Side-chain preferences of an antibody Fv modelled against phospholipase A2

A phenylalanine in a loop of phospholipase A2 from Arctia plantaginis, met by a cluster of antibody rings, was the most distinctive residue of the site studied here. All structures and binding outcomes described below were computed, and no measured affinity supports them.

The target sequence, possibly a single domain of the protein, was: MMNLCTKWCGAGNIADGYEDLGTEIEADMCCRDHDNCPEVIPGGETRHNLTNTVFYSRLSCHCDNTFHRCLKSADTRAANIIGNIYFNALQTKCYRKDYPILKCTKRGGWFNTKCLAYSYDTKAEQQYQWFDVKEF

The starting Fv was: VH: QVQLVQSGAEVKKPGASVKVSCKASGYTSTNVFFHWVRQAPGQGLEWMGWIFKNPDFLNYAQKFQGRVTMTRDTSISTAYMELSRLRSDDTAVYYCARADDSDHPLVPMLFDYWGQGTLVTVSS VL: DIQMTQSPSSLSASVGDRVTITCRASQSIGYLLNWYQQKPGKAPKLLIYAAALLYSGVPSRFSGSGSGTDFTLTISSLQPEDFATYYCQQVYGERWTFGQGTKVEIK

In silico complex, binder last:
């Protein structure tokens, strides 16, 4: 039976450095790159006038979208478990600088609570704001 | 490796309060979660809550709302759990447990490192 | 709060046996379930997280499976050091809960 051991995907203390990967190499590489995202708002902190009200870090949409693609490409059992938790179960958000959101134009996810597409006020200055992460 | 060392056993009377400490040693970040779990004699594990940053970021189990206060002093890498209005059924071993930095949402959910436990006995 | 119900509450087994312990959640928790081992007088140890991910340093004879409401911990070939009490824990909701435990005893 294959062991689903990762060093970066929920147990970051157990990695001994950037090159130290678990036996689930593909998923662990995705998590490692995500952990090293420089665009982060830690749990409970405020940056860019955005307050992260959850206990875990929220990252830029660029890092989260890269993570989503990485896990989909890996397509291992570990990657699919991790992706399901992060993108579907936690209802987390990512941040980016963009034109102000006018409204959600497409909904999805369980009970239609996740916004999949937005319309924008392209005449206003861009600002940092929260966006729902993609479905996994 | 990180070690968690808790304060010593305590005997209390009903109605009193107890404050248990949990000091992390070894290399540790201030961006860590501390969890508190208790276990009554011969019983299972009971989660009490977690604290990330003092005092603004914490969560208590419903059963302990109004009686428990969790705090930390990051300058000495120590977490505290205070339980007030003690009853005889609060007699238990109280554990602290630590999760790592918030690199991923799975990390705060892990009880990777545990203290040795602190026996609190509540008797008249 | 989400109730976690383990089965069986205790079992007797011999070294080399395959042991299966189940855990049922009162509502779907996705993959957000951990398994712990506890020996008498000791703090618990993390074995499995996210239903199926093996924690570093845990022997490969331990495995986890399931999602949603039904989860299983399997020990493929029981060793003398595996006689202990095992707990599942949900980490889906805002308030986390443990199962009541399963004691694995020597036969």
């Amino acid at each position: 039976m294959m062991n689903l051991c990762t060093k970066w995907c929920g147990a970051g203390n157990i990695a001994d450095g950037y090159e130290d990967l678990g036996t689930e190499i593909e998923a662990d590489m995705c998590c490692r790159d995500h952990d090293n995202c420089p665009e982060v708002i830690p749990g409970g902190e405020t940056r860019h006038n955005l307050t992260n009200t959850v206990f875990y870090s929220r990252l830029s949409c660029h890092c989260d979208n890269t993570f989503h693609r990485c896990l989909k490409s890996a397509d291992t059992r570990a990657a699919n478990i991790i992706g399901n938790i992060y993108f579907n179960a936690l209802q987390t958000k990512c941040y980016r600088k963009d034109y102000p959101i006018l409204k959600c134009t497409k909904r999805g996810g369980w009970f239609n609570t996740k916004c999949l597409a937005y319309s924008y006020d392209t005449k206003a200055e861009q600002q940092y704001q929260w966006f729902d992460v993609k479905e996994f | 490796q990180v070690q968690l060392v808790q304060s010593g056993a305590e005997v209390k009377k009903p109605g009193a309060s107890v404050k248990v400490s949990c000091k992390a040693s070894g290399y540790t970040s201030t961006n860590v979660f501390f969890h508190w779990v208790r276990q009554a004699p011969g019983q299972g594990l009971e989660w009490m809550g977690w604290i990330f940053k003092n005092p603004d970021f914490l969560n208590y189990a419903q059963k302990f709302q109004g009686r428990v206060t969790m705090t930390r002093d990051t300058s000495i890498s120590t977490a505290y759990m205070e339980l007030s209005r003690l009853r005889s059924d609060d007699t238990a071993v109280y554990y602290c447990a630590r999760a790592d930095d918030s690199d991923h949402p799975l990390v705060p959910m892990l009880f990777d490192y545990w203290g040795q436990g602190t026996l609190v006995t509540v008797s008249s | 709060d989400i109730q976690m119900t383990q089965s069986p509450s205790s079992l007797s087994a011999s070294v080399g046996d395959r042991v299966t312990i189940t855990c049922r959640a009162s509502q779907s928790i996705g993959y957000l379930l951990n398994w712990y081992q506890q020996k008498p007088g000791k703090a618990p140890k993390l074995l499995i997280y996210a239903a199926a991910l093996l924690y570093s340093g845990v022997p490969s004879r331990f495995s986890g499976s399931g999602s949603g409401t039904d989860f299983t911990l399997t020990i493929s070939s029981l060793q003398p050091e595996d006689f202990a009490t095992y707990y599942c824990q949900q980490v889906y909701g805002e308030r986390w809960t443990f199962g009541q435990g399963t004691k694995v005893e020597i036969k």

Heavy- and light-chain residues carry the prefixes H: and L: and are numbered sequentially along each chain; target residues have no prefix. At the start, that phenylalanine, Phe55, lay against H:Phe33, H:Trp50, H:Phe57 and H:Pro108. CDR-H3 reached Asp35, and CDR-L1 rested on the helix bearing Ile81 and Ile85. Each mutant was made from and compared with the template, the best design up to that point.

The first mutant had phenylalanine in place of L:Ala52 and valine in place of L:Leu54, both in CDR-L2. The alanine had grazed Leu4, Arg77 and Ile81, while the leucine touched Asn3 and shared a backbone hydrogen bond with Leu4. The pair was computed to be strongly unfavorable. No reliable complex emerged, so crowding by the new ring was only a conjecture.

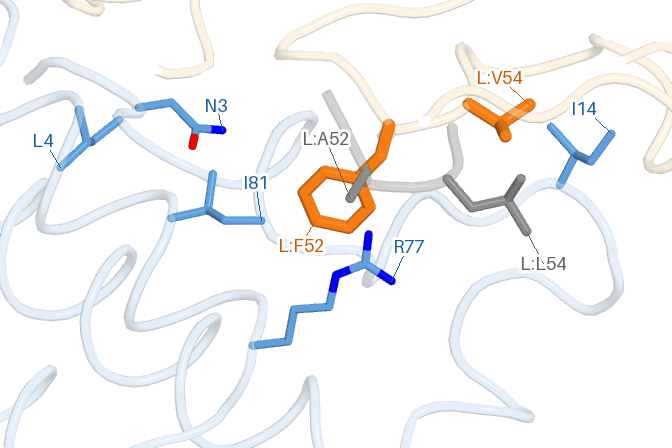
Valine in place of L:Leu54 and phenylalanine in place of L:Ala52 near Asn3, Leu4, Arg77 and Ile81, with old side chains gray, new ones orange and target residues blue. Dashes in these pictures mark polar contacts in a single prediction; the discussion ignores those that don't recur across predictions.

Isoleucine in place of H:Phe57 (CDR-H2) was combined with valine in place of H:Pro105 (CDR-H3). The phenylalanine had covered Gly43, Gly44 and Thr53 through Phe55, and the proline had sat against Tyr56, Tyr86 and Leu90. This mutant was a far poorer predicted binder and could not be placed with confidence. Both edits kept hydrophobicity but removed a ring, suggesting that shape mattered at one or both positions.

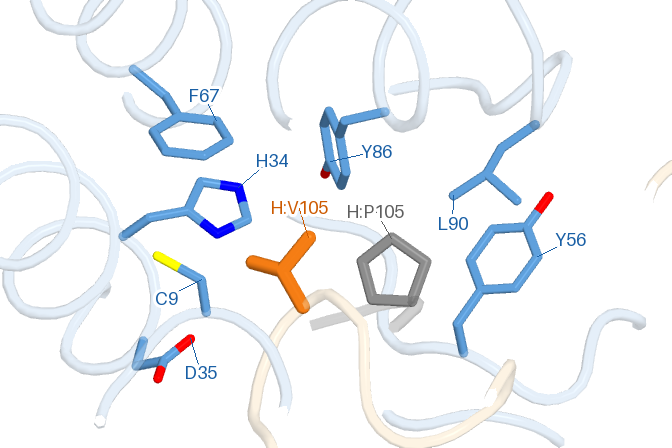
Valine in place of H:Pro105, with Tyr56, Tyr86 and Leu90.

Methionine in place of L:Tyr31 altered a CDR-L1 residue that spanned Ile81, Asn84 and Ile85. The mutant was predicted to bind much more weakly. Its binding mode was uncertain, but a flexible chain probably covered this helix less well than a broad ring.

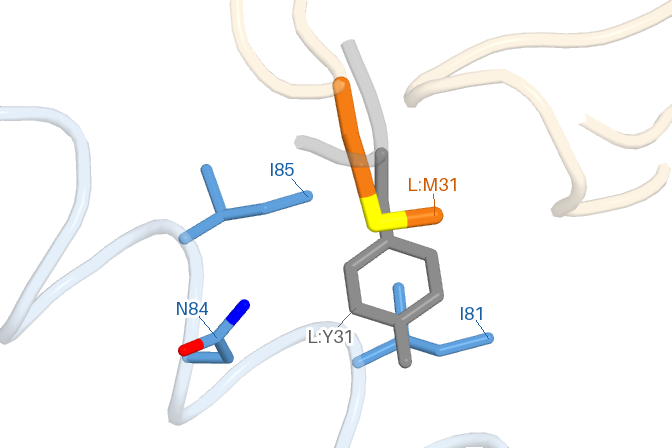
Methionine in place of L:Tyr31 beside Ile81, Asn84 and Ile85.

In CDR-H3, tyrosine in place of H:His104 exchanged a side chain that touched and hydrogen-bonded to Asp35. The edit was computed to be unfavorable. With no dependable model of the complex, the tyrosine's extra bulk remained a tentative explanation.

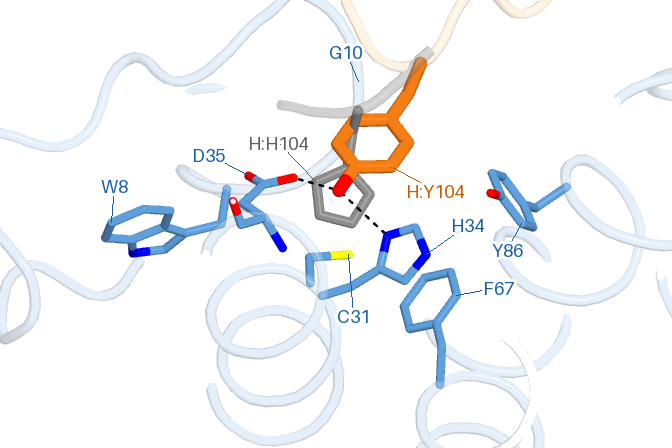
Tyrosine in place of H:His104 near Cys31, His34 and Asp35.

Histidine in place of H:Phe57 came with methionine in place of L:Tyr55, a CDR-L2 residue that only brushed Ala11. A poorer predicted binder resulted, without a well-defined arrangement on the target. The smaller, more polar ring may have suited Val54 and Phe55 less than phenylalanine had, though the edits were not separated.

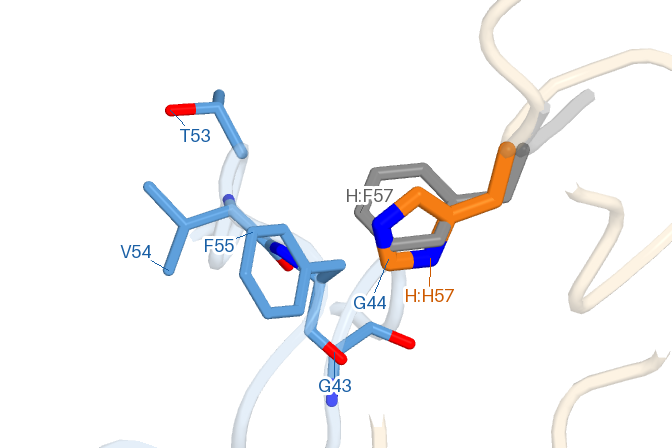
Histidine in place of H:Phe57, laid onto the template's pose, with Gly43, Val54 and Phe55.

Another mutant carried asparagine in place of H:Tyr113, a CDR-H3 residue with no persistent target contact, and serine in place of framework residue L:Tyr49, which hydrogen-bonded to Thr6. It was predicted to bind far more weakly, and its position was unresolved. Loss of the hydrogen bond or of aromatic support for the loops could have been responsible.

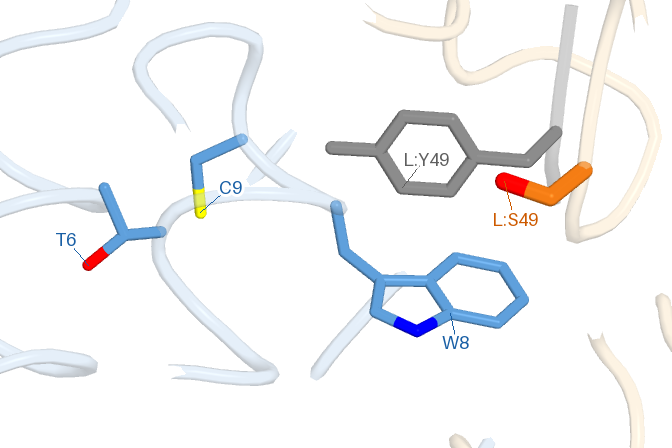
Serine in place of L:Tyr49 near Thr6, Trp8 and Cys9.

Asparagine in place of L:Gly30 added a side chain where CDR-L1 had made no lasting contact. This mutant was a far better predicted binder and became the template. The asparagine lay against Ala89, presumably extending the helix coverage provided by neighboring L:Tyr31. Replacing glycine may also have steadied the loop.

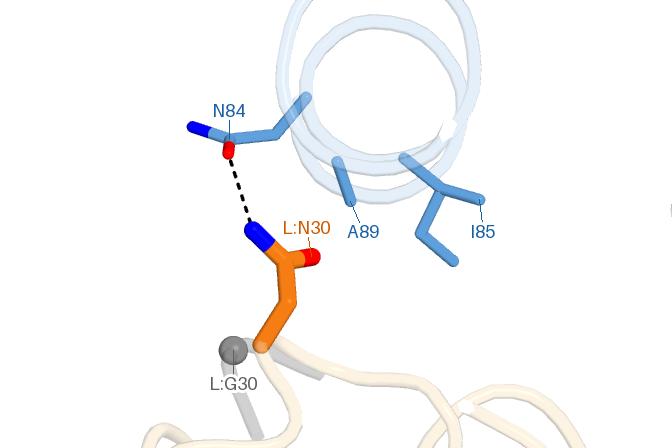
Asparagine in place of L:Gly30, with Asn84, Ile85 and Ala89.

Leucine in place of H:His104 was then paired with methionine in place of L:Tyr55. In the new template, the histidine touched Trp8 and Cys31 besides hydrogen-bonding to Asp35, and the tyrosine rested on Ala11. Predicted binding was essentially unchanged, and the template was kept. Leucine contacted Cys9, Cys31, His34 and Asp35, methionine retained Ala11, and H:Asp100 reached Gly12. The hydrogen bond thus seemed dispensable here, perhaps because leucine, unlike tyrosine, was compact enough to fit.

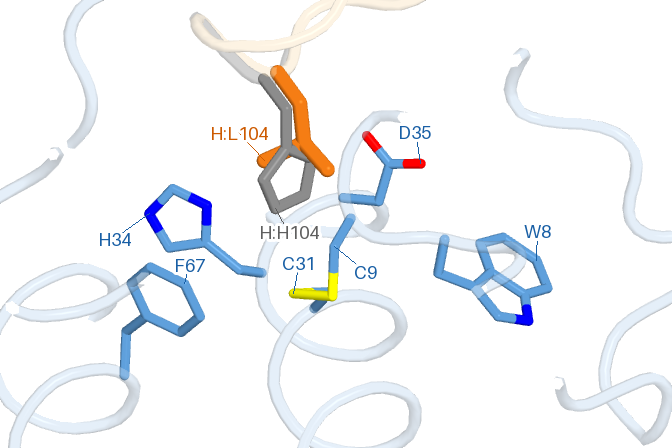
Leucine in place of H:His104 among Cys9, Cys31, His34 and Asp35.

Methionine in place of H:Leu106 changed a CDR-H3 residue lying against Ile85. The edit was computed to be neutral and was not retained. Methionine kept that contact, as might be expected of a similar nonpolar side chain, although L:Tyr55 lost touch with Ala11.

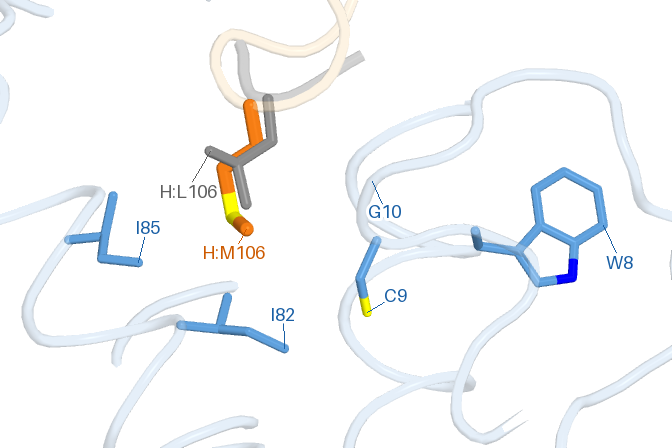
Methionine in place of H:Leu106 near Ile82 and Ile85.

Tryptophan in place of H:Phe52 enlarged a CDR-H2 ring that rested on Gly43. The mutant was predicted to bind about as tightly as the template, which stayed. The indole kept Gly43 and reached Phe55, but apparently added little to a residue already well covered.

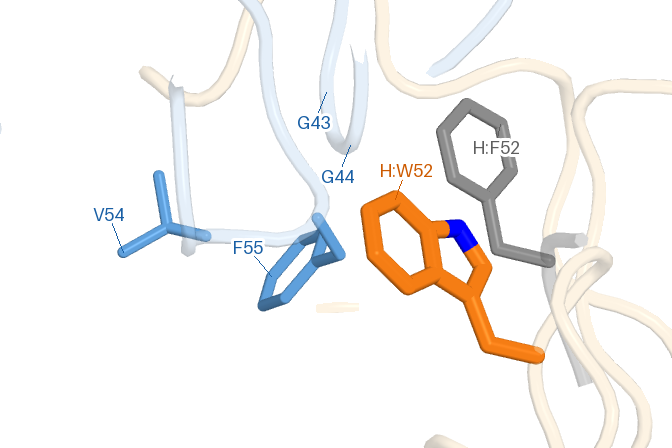
Tryptophan in place of H:Phe52, with Gly43 and Phe55.

Aspartate in place of H:Pro105 and isoleucine in place of H:Pro108 removed the prolines that met Tyr56, Tyr86 and Leu90, and Phe55, respectively. Together they were computed to be unfavorable. The Fv shifted, leaving the aspartate against Cys31 and close to Asp35, while the isoleucine merely skimmed Ile85. H:Phe52 lost Gly43, and L:Leu53 lost Ile82. Repulsion between the carboxylates and a less constrained loop were both plausible causes.

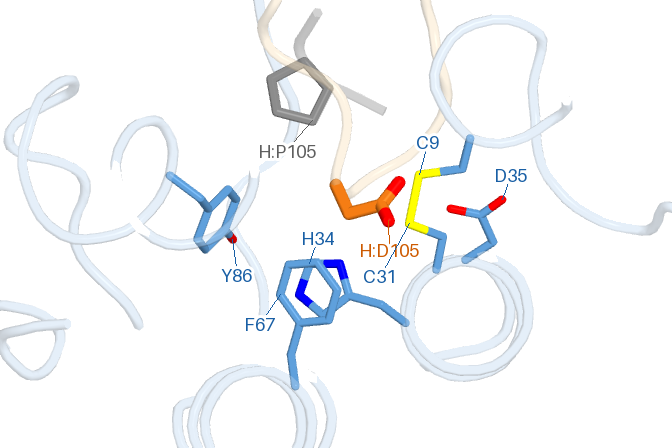
Aspartate in place of H:Pro105 near Cys31 and Asp35, with the template laid onto the new pose.

Serine in place of L:Tyr31 shortened the side chain spanning Ile81, Asn84 and Ile85. The mutant was a poorer predicted binder. Serine retained only Ile85, and a contact gained between L:Ser56 and Ile14 evidently did not compensate. Taken with the methionine result, this pointed to a need for the ring's broad face.

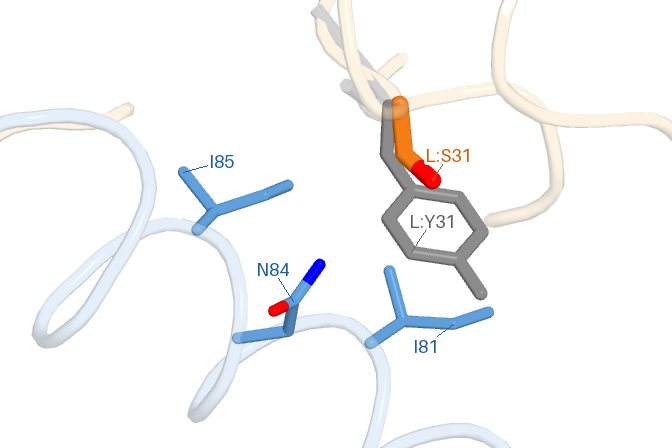
Serine in place of L:Tyr31 beside Ile81, Asn84 and Ile85.

Threonine in place of H:Ser102, a CDR-H3 residue without a consistent contact in this template, accompanied glutamine in place of L:Leu53, which lay on Ala78 and Ile82 from CDR-L2. The combination was predicted to bind much more weakly and yielded no trustworthy complex. A polar amide on that nonpolar patch was a likely cost, though threonine could have contributed.

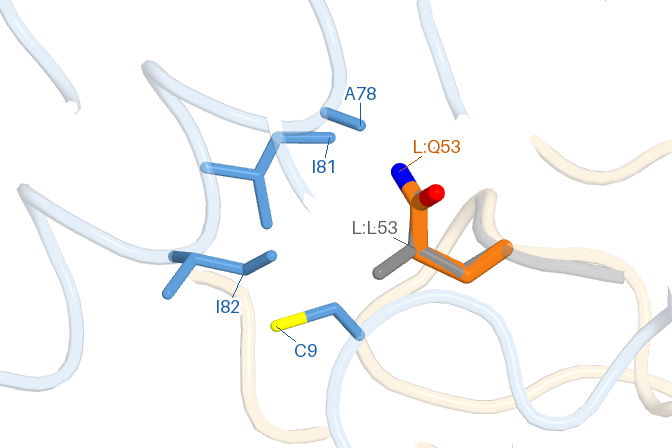
Glutamine in place of L:Leu53, laid onto the template's pose, with Ala78 and Ile82.

Tryptophan in place of H:Leu106 and isoleucine in place of L:Tyr55 altered the contacts with Ile85 and Ala11, respectively. Predicted binding hardly moved, and neither edit was adopted. Tryptophan met Ile82 and Tyr86 instead, while isoleucine just reached Gly12. The space around H:Leu106 appeared to accept hydrophobic groups of various sizes without rewarding bulk.

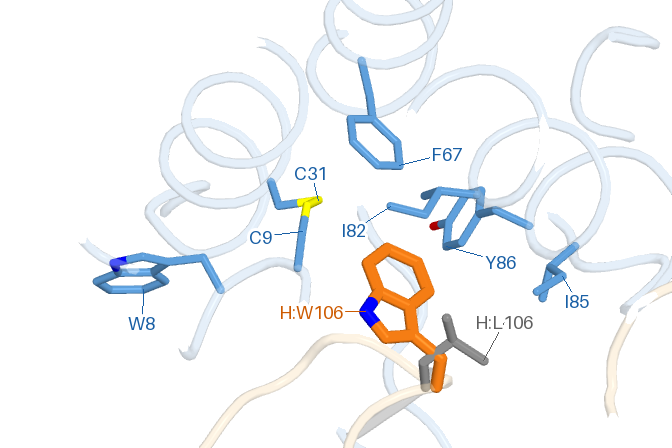
Tryptophan in place of H:Leu106 among Ile82, Ile85 and Tyr86.

Tyrosine in place of H:Phe57 was tested with histidine in place of L:Tyr49. The phenylalanine had covered Gly44 and Thr53 through Phe55, and the framework tyrosine now lay on Gly10. This pair gave a poorer predicted binder. The new tyrosine kept only Thr53, the histidine made no stable contact, and H:Trp50 lost Phe55. The added hydroxyl may have displaced the ring, but contacts were lost at both edited positions.

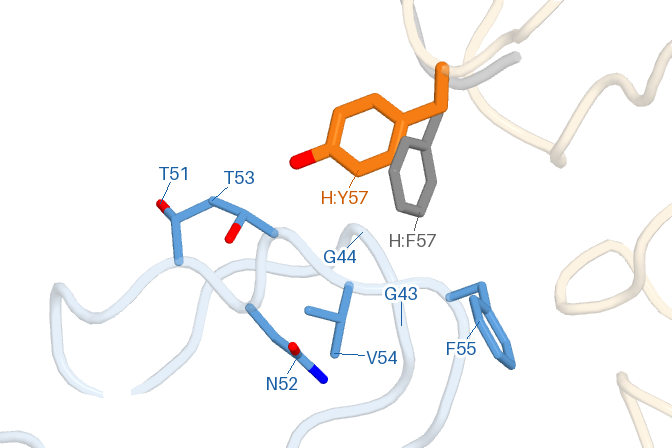
Tyrosine in place of H:Phe57, with Gly44, Thr53, Val54 and Phe55.

Threonine in place of H:Asp103 was joined by lysine in place of H:Pro108, both in CDR-H3. The aspartate had lightly touched Asp35 and Ser57, and the proline had rested on Phe55. The mutant was predicted to bind more tightly and became the template. Threonine hydrogen-bonded to Asp35 and lay against Ser57, while lysine contacted both Phe55 and Tyr56. Exchanging a like charge for a hydrogen-bond donor probably helped, as might lysine's long aliphatic stem, but neither edit was tested alone.

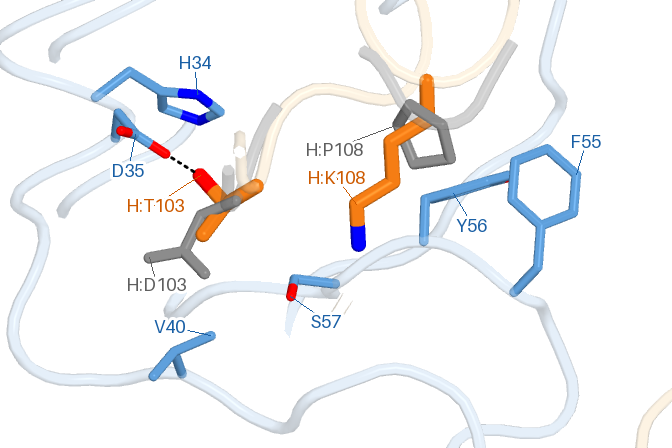
Threonine in place of H:Asp103 and lysine in place of H:Pro108, with Asp35, Phe55, Tyr56 and Ser57.

That mutant was the best design overall, differing from the start by L:Asn30, H:Thr103 and H:Lys108. It was a far better predicted binder than the starting Fv, although confidence in its interface was only moderate. In its model, L:Asn30 also hydrogen-bonded to Asn84, and H:His104 hydrogen-bonded to His34.

Its sequence was: VH: QVQLVQSGAEVKKPGASVKVSCKASGYTSTNVFFHWVRQAPGQGLEWMGWIFKNPDFLNYAQKFQGRVTMTRDTSISTAYMELSRLRSDDTAVYYCARADDSTHPLVKMLFDYWGQGTLVTVSS VL: DIQMTQSPSSLSASVGDRVTITCRASQSINYLLNWYQQKPGKAPKLLIYAAALLYSGVPSRFSGSGSGTDFTLTISSLQPEDFATYYCQQVYGERWTFGQGTKVEIK

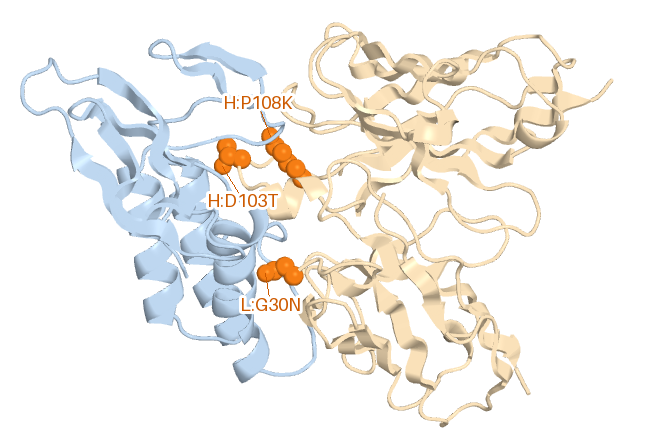
The final complex, with the target pale blue, the Fv pale orange and side chains differing from the start as orange spheres.

Overall, the predictions favored a binder that enclosed Phe55 in aromatic side chains and covered the helix from Ala78 to Ala89. On that helix, the clearest preferences were for asparagine in place of L:Gly30 and for keeping the ring of L:Tyr31. Near Asp35 they favored a neutral hydrogen-bond donor, H:Thr103, in combination with the long side chain of H:Lys108 across Phe55 and Tyr56. They also supported retaining H:Phe57, H:Pro105, L:Tyr49 and L:Leu53, although these were changed only in paired edits. H:Lys53 formed a salt bridge with Glu45 in both the starting and final models but was never varied. Larger hydrophobic groups at H:Phe52 and H:Leu106 were tolerated without predicted gain. The features to avoid appeared to be carboxylates near Asp35, a bulky tyrosine in place of H:His104, polar groups against Ala78 and Ile82, and any thinning of the aromatic cover on Phe55 or Ile81.